User: An arginine juts from a helix of my target, the chi subunit of DNA polymerase III from Pseudomonadota, with more arginines on neighbouring turns and a sheet alongside. I have a nanobody design for this site.

Target: MACRVDFYVQATGAPQGHLTLACRVTEKAYQAGHRIYVRCQDKDQASKMDELLWTFSQSSFVPHQLSSSGQSEAPVTIGYGPPSNENAQVIVSLADEPVADFGGFARVAEIVGGESAQRDSGRKRFRFYRDQGLDPVTHEIRL

Starting nanobody: QVQLVESGGGLVQPGRSLRLSCAASGYTGIINEMAWYRQAPGKQRELVASIWYSGSTNYADSVKGRFTISRDNGKNTVYLQMNSLKPEDTAVYYCNVGFDGYWGQGTQVTVSS

Here is the predicted structure of the unmutated complex.
Amino acid sequence: MACRVDFYVQATGAPQGHLTLACRVTEKAYQAGHRIYVRCQDKDQASKMDELLWTFSQSSFVPHQLSSSGQSEAPVTIGYGPPSNENAQVIVSLADEPVADFGGFARVAEIVGGESAQRDSGRKRFRFYRDQGLDPVTHEIRL
Amino acid sequence: QVQLVESGGGLVQPGRSLRLSCAASGYTGIINEMAWYRQAPGKQRELVASIWYSGSTNYADSVKGRFTISRDNGKNTVYLQMNSLKPEDTAVYYCNVGFDGYWGQGTQVTVSS
């Protein structure tokens, strides 16, 4: 499977900066014309991301909808489990578990925060993709 | 074959300083991020500081202002200057290069009165 995996690693910035990082990655993918699924760790994080995507930038407008609200025609859907949006080309993951069904996406964008637990989670996810024969690429993000 | 060679650990009194270094050899290409982790007895390994090829740094709150991470990109060597050491800094310190999973064998730092 020719899935591209990119790791976006928070190099600087405050705790919870990885949520803002995820918003920026999602915005860029949306602006490039892609349909995106944002995969959060749990319901609470999904709710935070839903709200943050409206407010993280005064000049940004990213149409999005929670996956749990039923049918979604929005270009970005936000959830905390397997994607329900069959047309998503890009998955932006904040979850600790790797995207096991990566073959269903053209691109996996893994978000890694600056704190120790998040780095540990990121390393496990990176190893998963390497073990699958993929070649993940790491990007330094300054916030 | 990637190899990480650590040095600089030891036993010191509180308030004193140590400087750790770690040279990476056998790595092809640019090492994007180099880091120091530590693990105290009975605790999980935690990130102490990291530094990117660009010079960007990140520090654990517990060491901010006391520790300084730096790197020599020409030598693929990372340093940790540890000032104002406290007993709480006692741990095995590990050098790490990125997510590739290369780790040094660790060097013991003991801060004891």

How does it sit?

Model: That arginine is the target's Arg123, met by the binder's framework residues Tyr37 and Trp103. CDR3 lies against the same helix, while CDR2 covers nearby strands and loops. Numbering is sequential along each chain, not an antibody scheme. All structures here are computer models, and effects on binding are predicted from them rather than measured.

User: What does Phe99→Tyr in the binder's CDR3 do?

Model: It is predicted to impair binding severely. Phe99 nestles among the target's Phe7, Val9, Val112, Gly122 and Phe126 and the stems of Arg119 and Arg123, whereas the mutant has no reliable placement. This largely nonpolar pocket probably offers the added hydroxyl no partner.

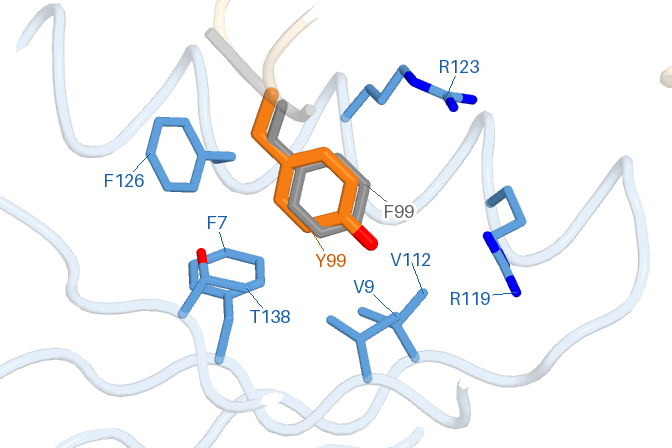
Phe99→Tyr near the target's Val9, Val112 and Phe126, with the old side chain gray, the new one orange and target residues blue. These views use one predicted model apiece and draw its polar contacts as dashes; the description keeps to bonds found in a majority of the models.

User: And Glu33→Tyr, in CDR1?

Model: Predicted binding is far weaker. Glu33 forms a salt bridge with the target's Arg119, and with tyrosine the model cannot settle on a complex. Replacing that complementary charge with a bulky neutral ring is the likely cause.

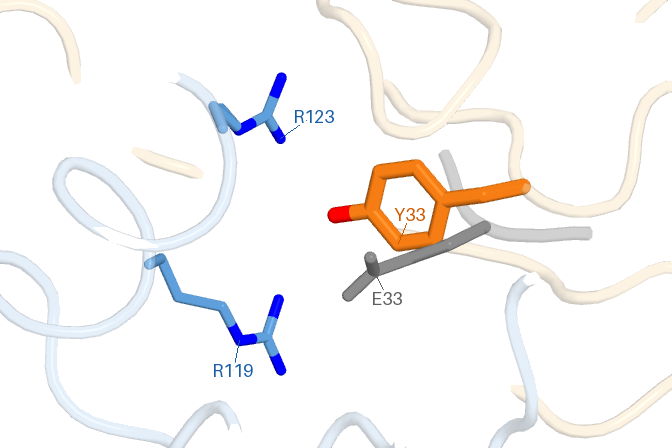
Glu33→Tyr beside the target's Arg119 and Arg123.

User: How does Gly101→Asp in CDR3 fare?

Model: Predicted affinity increases. Glycine has no lasting contact, but aspartate pairs with the target's Arg127, a natural match for this positively charged helix. Although the binder's Phe99 loses touch with the target's Phe7, this mutant becomes the best design so far.

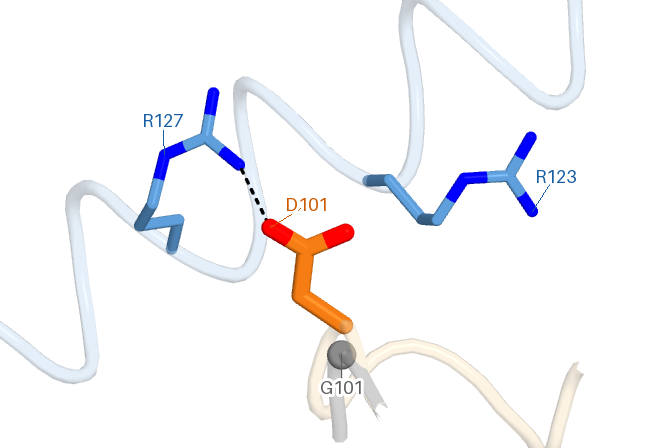
Gly101→Asp with the target's Arg123 and Arg127.

User: What if Asn58→Tyr is added in CDR2?

Model: It is predicted to improve binding. Asparagine hydrogen-bonds to the backbone of the target's Gly114. Tyrosine instead lies across Thr12, Gly13, Gly114 and Glu115 and bonds to the Glu115 backbone. Glycines leave the surface open, which probably suits a flat ring. The binder's Phe99 loses its contact with the target's Arg119, but the mutation is carried forward.

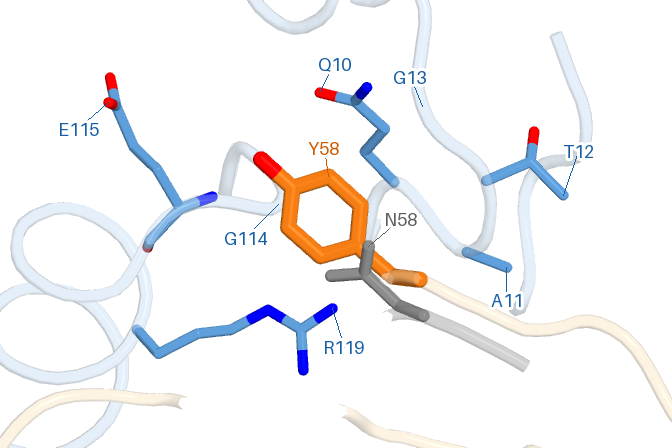
Asn58→Tyr against the target's Thr12, Gly13, Gly114 and Glu115.

User: What about Ser54→Tyr, in the same loop?

Model: Predicted affinity decreases sharply. Ser54 hydrogen-bonds to the target's Glu140 and Arg142, and the mutant yields no dependable pose. Tyrosine also has a hydroxyl, but presumably holds it too far out for those partners.

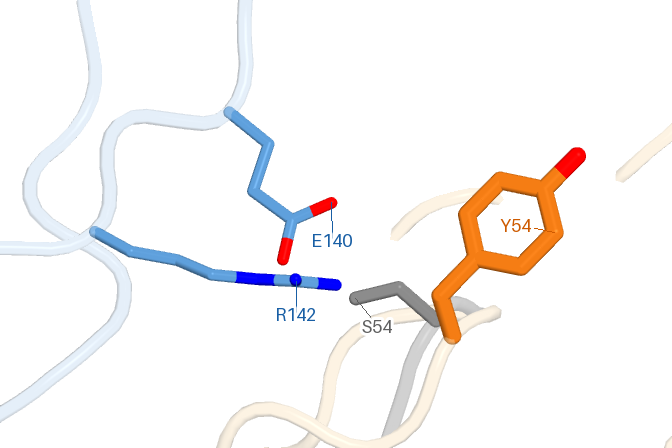
Ser54→Tyr overlaid on the earlier pose, near the target's Glu140 and Arg142.

User: Does Ser50→Asp in CDR2 change things?

Model: It is predicted to be very harmful. Ser50 only grazes the target's Arg119, and although aspartate might seem a good partner for it, no convincing complex emerges. There may be too little room or water here for a charged group.

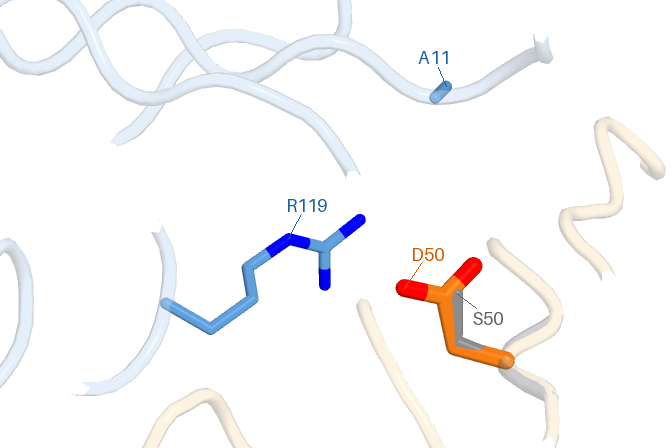
Ser50→Asp overlaid on the earlier pose, near the target's Ala11 and Arg119.

User: Suppose Ser54→Asp and Thr57→Trp come together in CDR2.

Model: Predicted binding is much weaker, and the pose becomes uncertain. Aspartate could repel the target's Glu140, to which serine bonds, while tryptophan adds bulk where threonine just brushes the target's Ala11, Thr12 and Gly13. Either could be responsible.

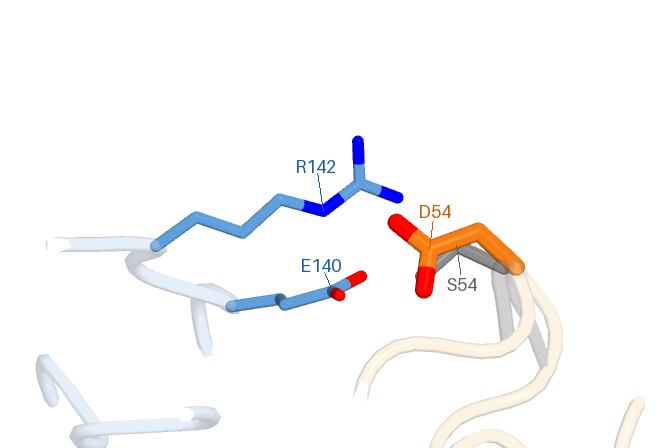
Ser54→Asp overlaid on the earlier pose, beside the target's Glu140 and Arg142.

User: And Ser54→Ala with Gly98→Leu in CDR3?

Model: The pair is predicted to impair binding. Alanine cannot make serine's hydrogen bonds to the target's Glu140 and Arg142. Glycine skims the target's Arg123, and leucine only skims Val9, Arg119 and Thr138. The binder's Asp100 trades its salt bridge with the target's Arg130 for a backbone bond to Arg123, and Asp101 leans against Arg127, while the binder's Tyr58 loses its Thr12 contact and Glu115 bond. The lost polar contacts may matter, but the two mutations cannot be separated.

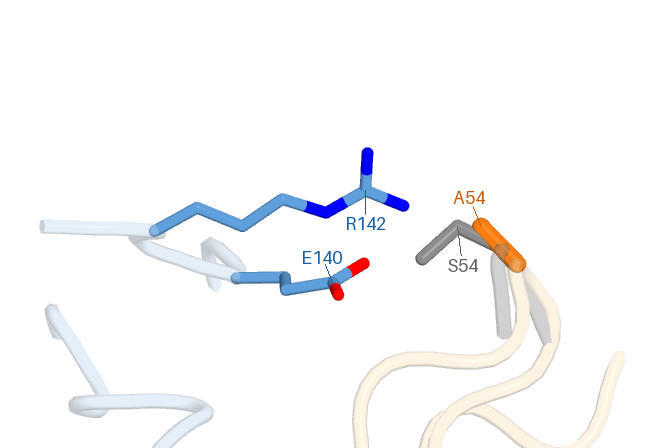
Ser54→Ala facing the target's Glu140 and Arg142.

User: How about Trp52→Asn in CDR2 with Phe99→Ile?

Model: Predicted affinity decreases steeply, with no trustworthy pose. Trp52 covers the target's Val9, Ala11, Thr138 and Glu140, and Phe99 fills the pocket beside Phe126. Removing both rings probably sacrifices much buried surface, though each one's share is unknown.

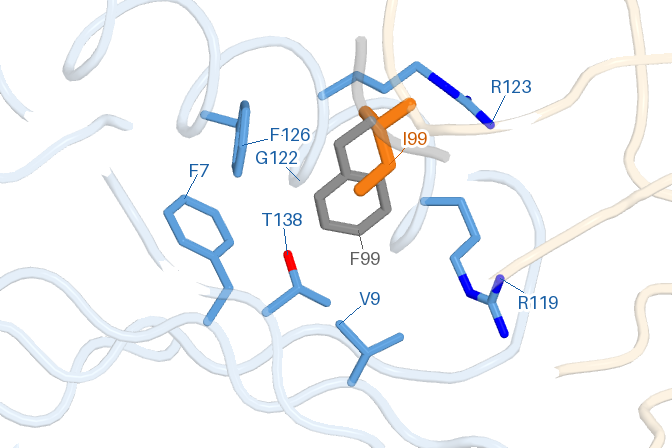
Phe99→Ile overlaid on the earlier pose, among the target's Val9, Arg123 and Phe126.

User: What happens with Tyr58→Pro?

Model: It is predicted to impair binding greatly, and the model finds no clear docking arrangement. Proline cannot reproduce tyrosine's spread from the target's Thr12 to Glu115 or its hydrogen bond, and may also distort the binder's strand.

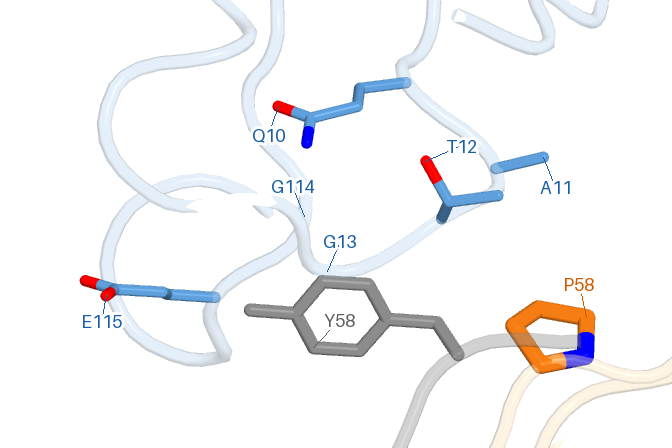
Tyr58→Pro by the target's Thr12, Gly13, Gly114 and Glu115.

User: And Ser50→Tyr?

Model: Predicted binding is far weaker, despite new contacts. Where serine hardly reaches the target's Arg119, tyrosine presses on Arg119 and Ala11 and bonds to the Ala11 and Gly114 backbones. The binder's Asn32, Trp52 and Phe99 also gain contacts. However, its Leu47 loses a backbone bond to the target's Ser116, and its Tyr58 lifts off Thr12 and Gly114. The ring seems to wedge in at its neighbours' expense.

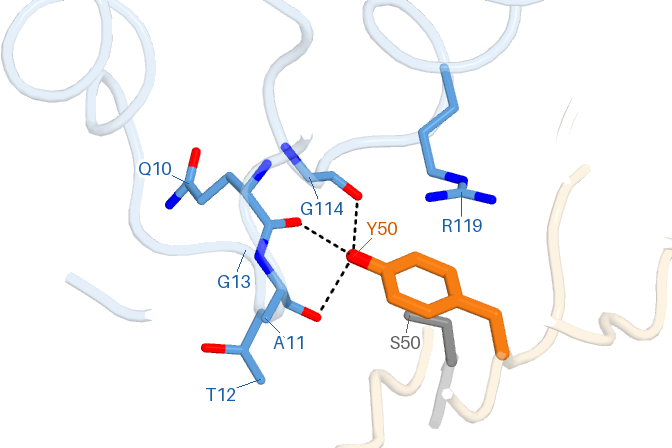
Ser50→Tyr among the target's Ala11, Gly114 and Arg119.

User: What of Ser50→Pro with Asn96→Ser in CDR3?

Model: Together they are predicted to be helpful, giving a new best design so far. Proline, like serine, only grazes the target's Arg119, and Ser96 gives up asparagine's hydrogen bond to Arg123. The gains lie elsewhere: the binder's Tyr37 bonds to Arg119, and its Tyr58 reaches Ala11 and shifts its backbone bond from Glu115 to Gly114. The interface may seat better, but neither mutation can be credited alone.

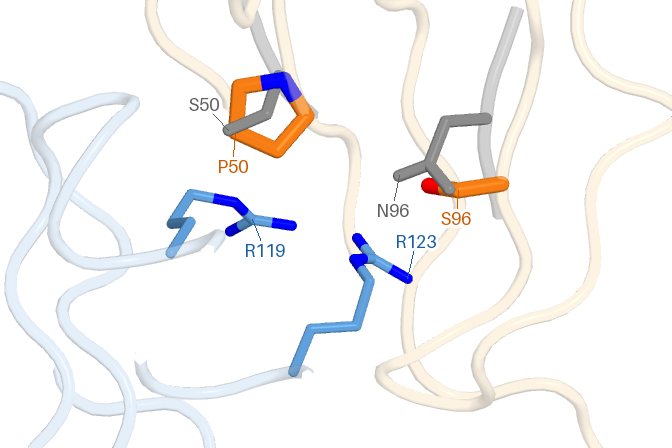
Asn96→Ser and Ser50→Pro with the target's Arg119 and Arg123.

User: How does Ser54→Tyr behave in that design?

Model: Again, predicted affinity decreases sharply. Serine's bonds to the target's Glu140 and Arg142 vanish, and tyrosine finds no consistent contact in return. This supports a need for a short hydrogen-bonding side chain.

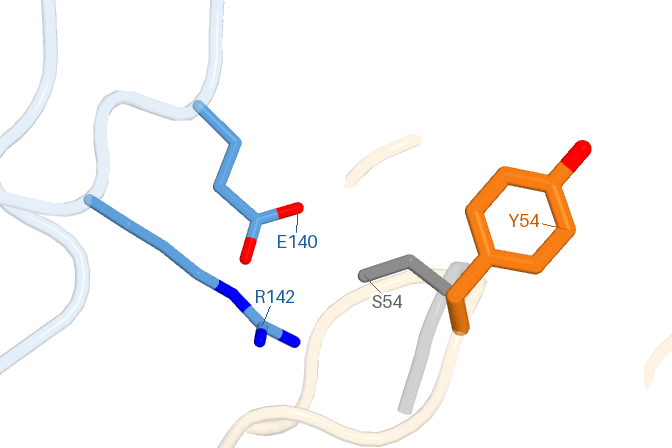
Ser54→Tyr beside the target's Glu140 and Arg142.

User: And Phe99→Trp?

Model: It is predicted to be harmless, with no clear gain, so phenylalanine stays. Tryptophan keeps the contacts with the target's Val9, Val112, Arg119, Gly122, Arg123 and Phe126 and adds Thr138. The pocket evidently accepts a larger ring, suggesting that tyrosine's earlier trouble lies in its hydroxyl rather than its size.

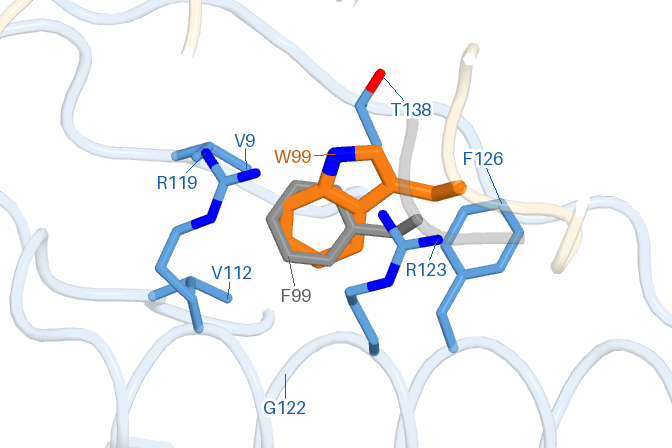
Phe99→Trp among the target's Val9, Val112, Phe126 and Thr138.

User: What does Asn32→Glu in CDR1 do?

Model: Predicted binding is essentially unchanged, and the mutation is not kept. In this design Asn32 bonds to the backbone of the target's Thr138, while glutamate makes no persistent contact. That bond appears to contribute little.

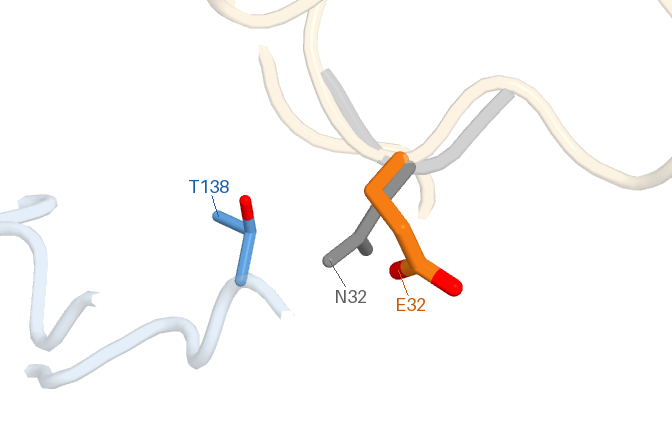
Asn32→Glu near the target's Thr138.

User: And the reversal, Asp101→Gly?

Model: Predicted affinity stays about level. The salt bridge with the target's Arg127 goes, as does the backbone bond from the binder's Asp100 to Arg123, which glycine merely brushes. Aspartate is retained, but its earlier benefit seems to depend on the surrounding design; the contacts do not show why.

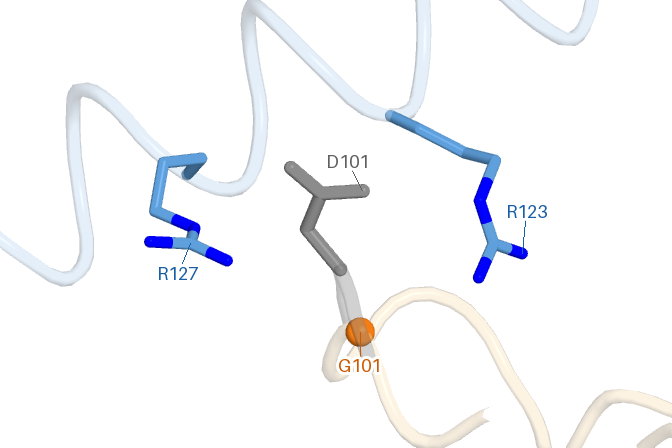
Asp101→Gly with the target's Arg123 and Arg127.

User: How does Thr57→Ile fare?

Model: It is predicted to be very harmful. Threonine scarcely touches the target's Ala11, isoleucine has no regular contact, and the binder's Tyr37 loses its bond to the target's Arg119. Those changes hardly explain so large an effect; threonine may help shape CDR2.

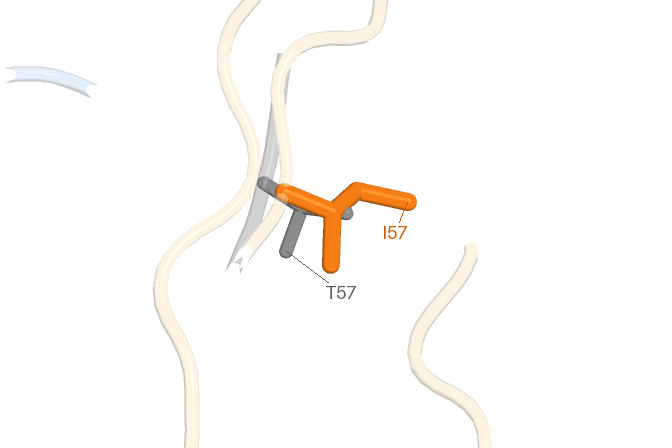
Thr57→Ile, with no target residue close enough to be drawn.

User: What about Trp52→Asn with Gly98→Trp?

Model: Predicted binding is much weaker, and no credible pose remains. Asparagine is too small to cover the target's Val9, Ala11 and Thr138 through Glu140 as Trp52 does. Tryptophan may meanwhile crowd the spot where the backbone of Gly98 bonds to the target's Arg123. Neither effect is isolated.

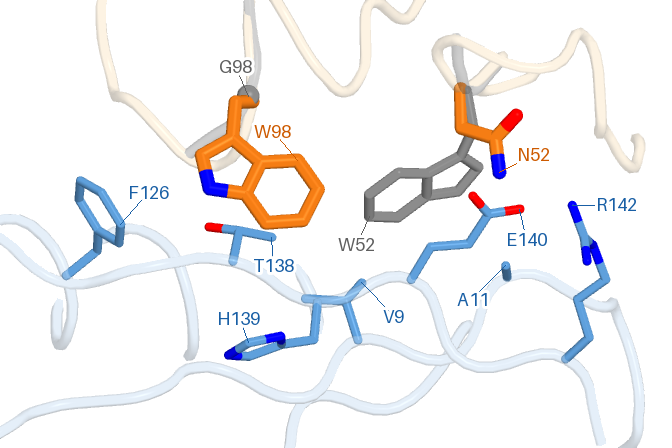
Trp52→Asn and Gly98→Trp overlaid on the earlier pose, near the target's Val9, Phe126, Thr138 and Glu140.

User: Which design comes out best overall?

Model: The one carrying Ser50→Pro, Asn58→Tyr, Asn96→Ser and Gly101→Asp. Its predicted binding is far stronger than the starting nanobody's, and its interface is modelled with confidence.

Final nanobody: QVQLVESGGGLVQPGRSLRLSCAASGYTGIINEMAWYRQAPGKQRELVAPIWYSGSTYYADSVKGRFTISRDNGKNTVYLQMNSLKPEDTAVYYCSVGFDDYWGQGTQVTVSS

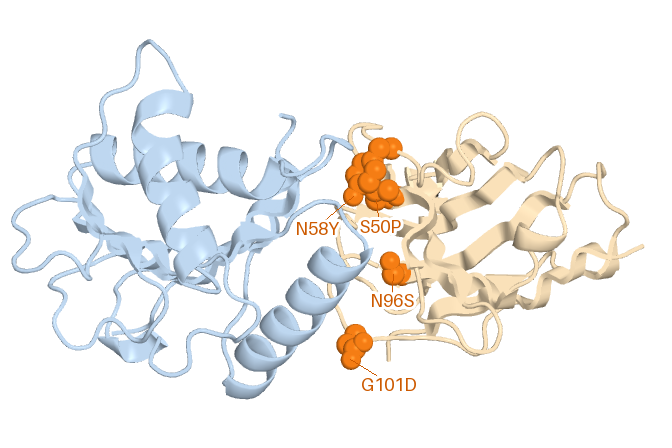
The whole final complex, with the target pale blue, the binder pale orange and side chains that differ from the start as orange spheres.

User: So what does this target want from a binder?

Model: The predictions favor aromatic rings at three binder positions: phenylalanine or tryptophan at 99, in the pocket by the target's Val9, Val112 and Phe126; tyrosine at 58, over its glycine-bearing loops; and probably tryptophan at 52, across its strands, although that residue is only ever changed alongside another.

Around these, they favor matching polar groups. The binder's Glu33 pairs with the target's Arg119, Tyr37 bonds to Arg119 and Arg123, and Ser54 and Ser56 meet Glu140 and Arg142. The binder's Asp100 and Asp101 face Arg130 and Arg127, though Asp101 appears dispensable in the final design.

They also favor a compact, uncharged residue at binder position 50, ideally proline together with Ser96, along with threonine at 57 and, tentatively, glycine at 98. They argue against tyrosine at 33, 50, 54 or 99, aspartate at 50, isoleucine at 57 and proline at 58, and against new contacts that displace existing ones.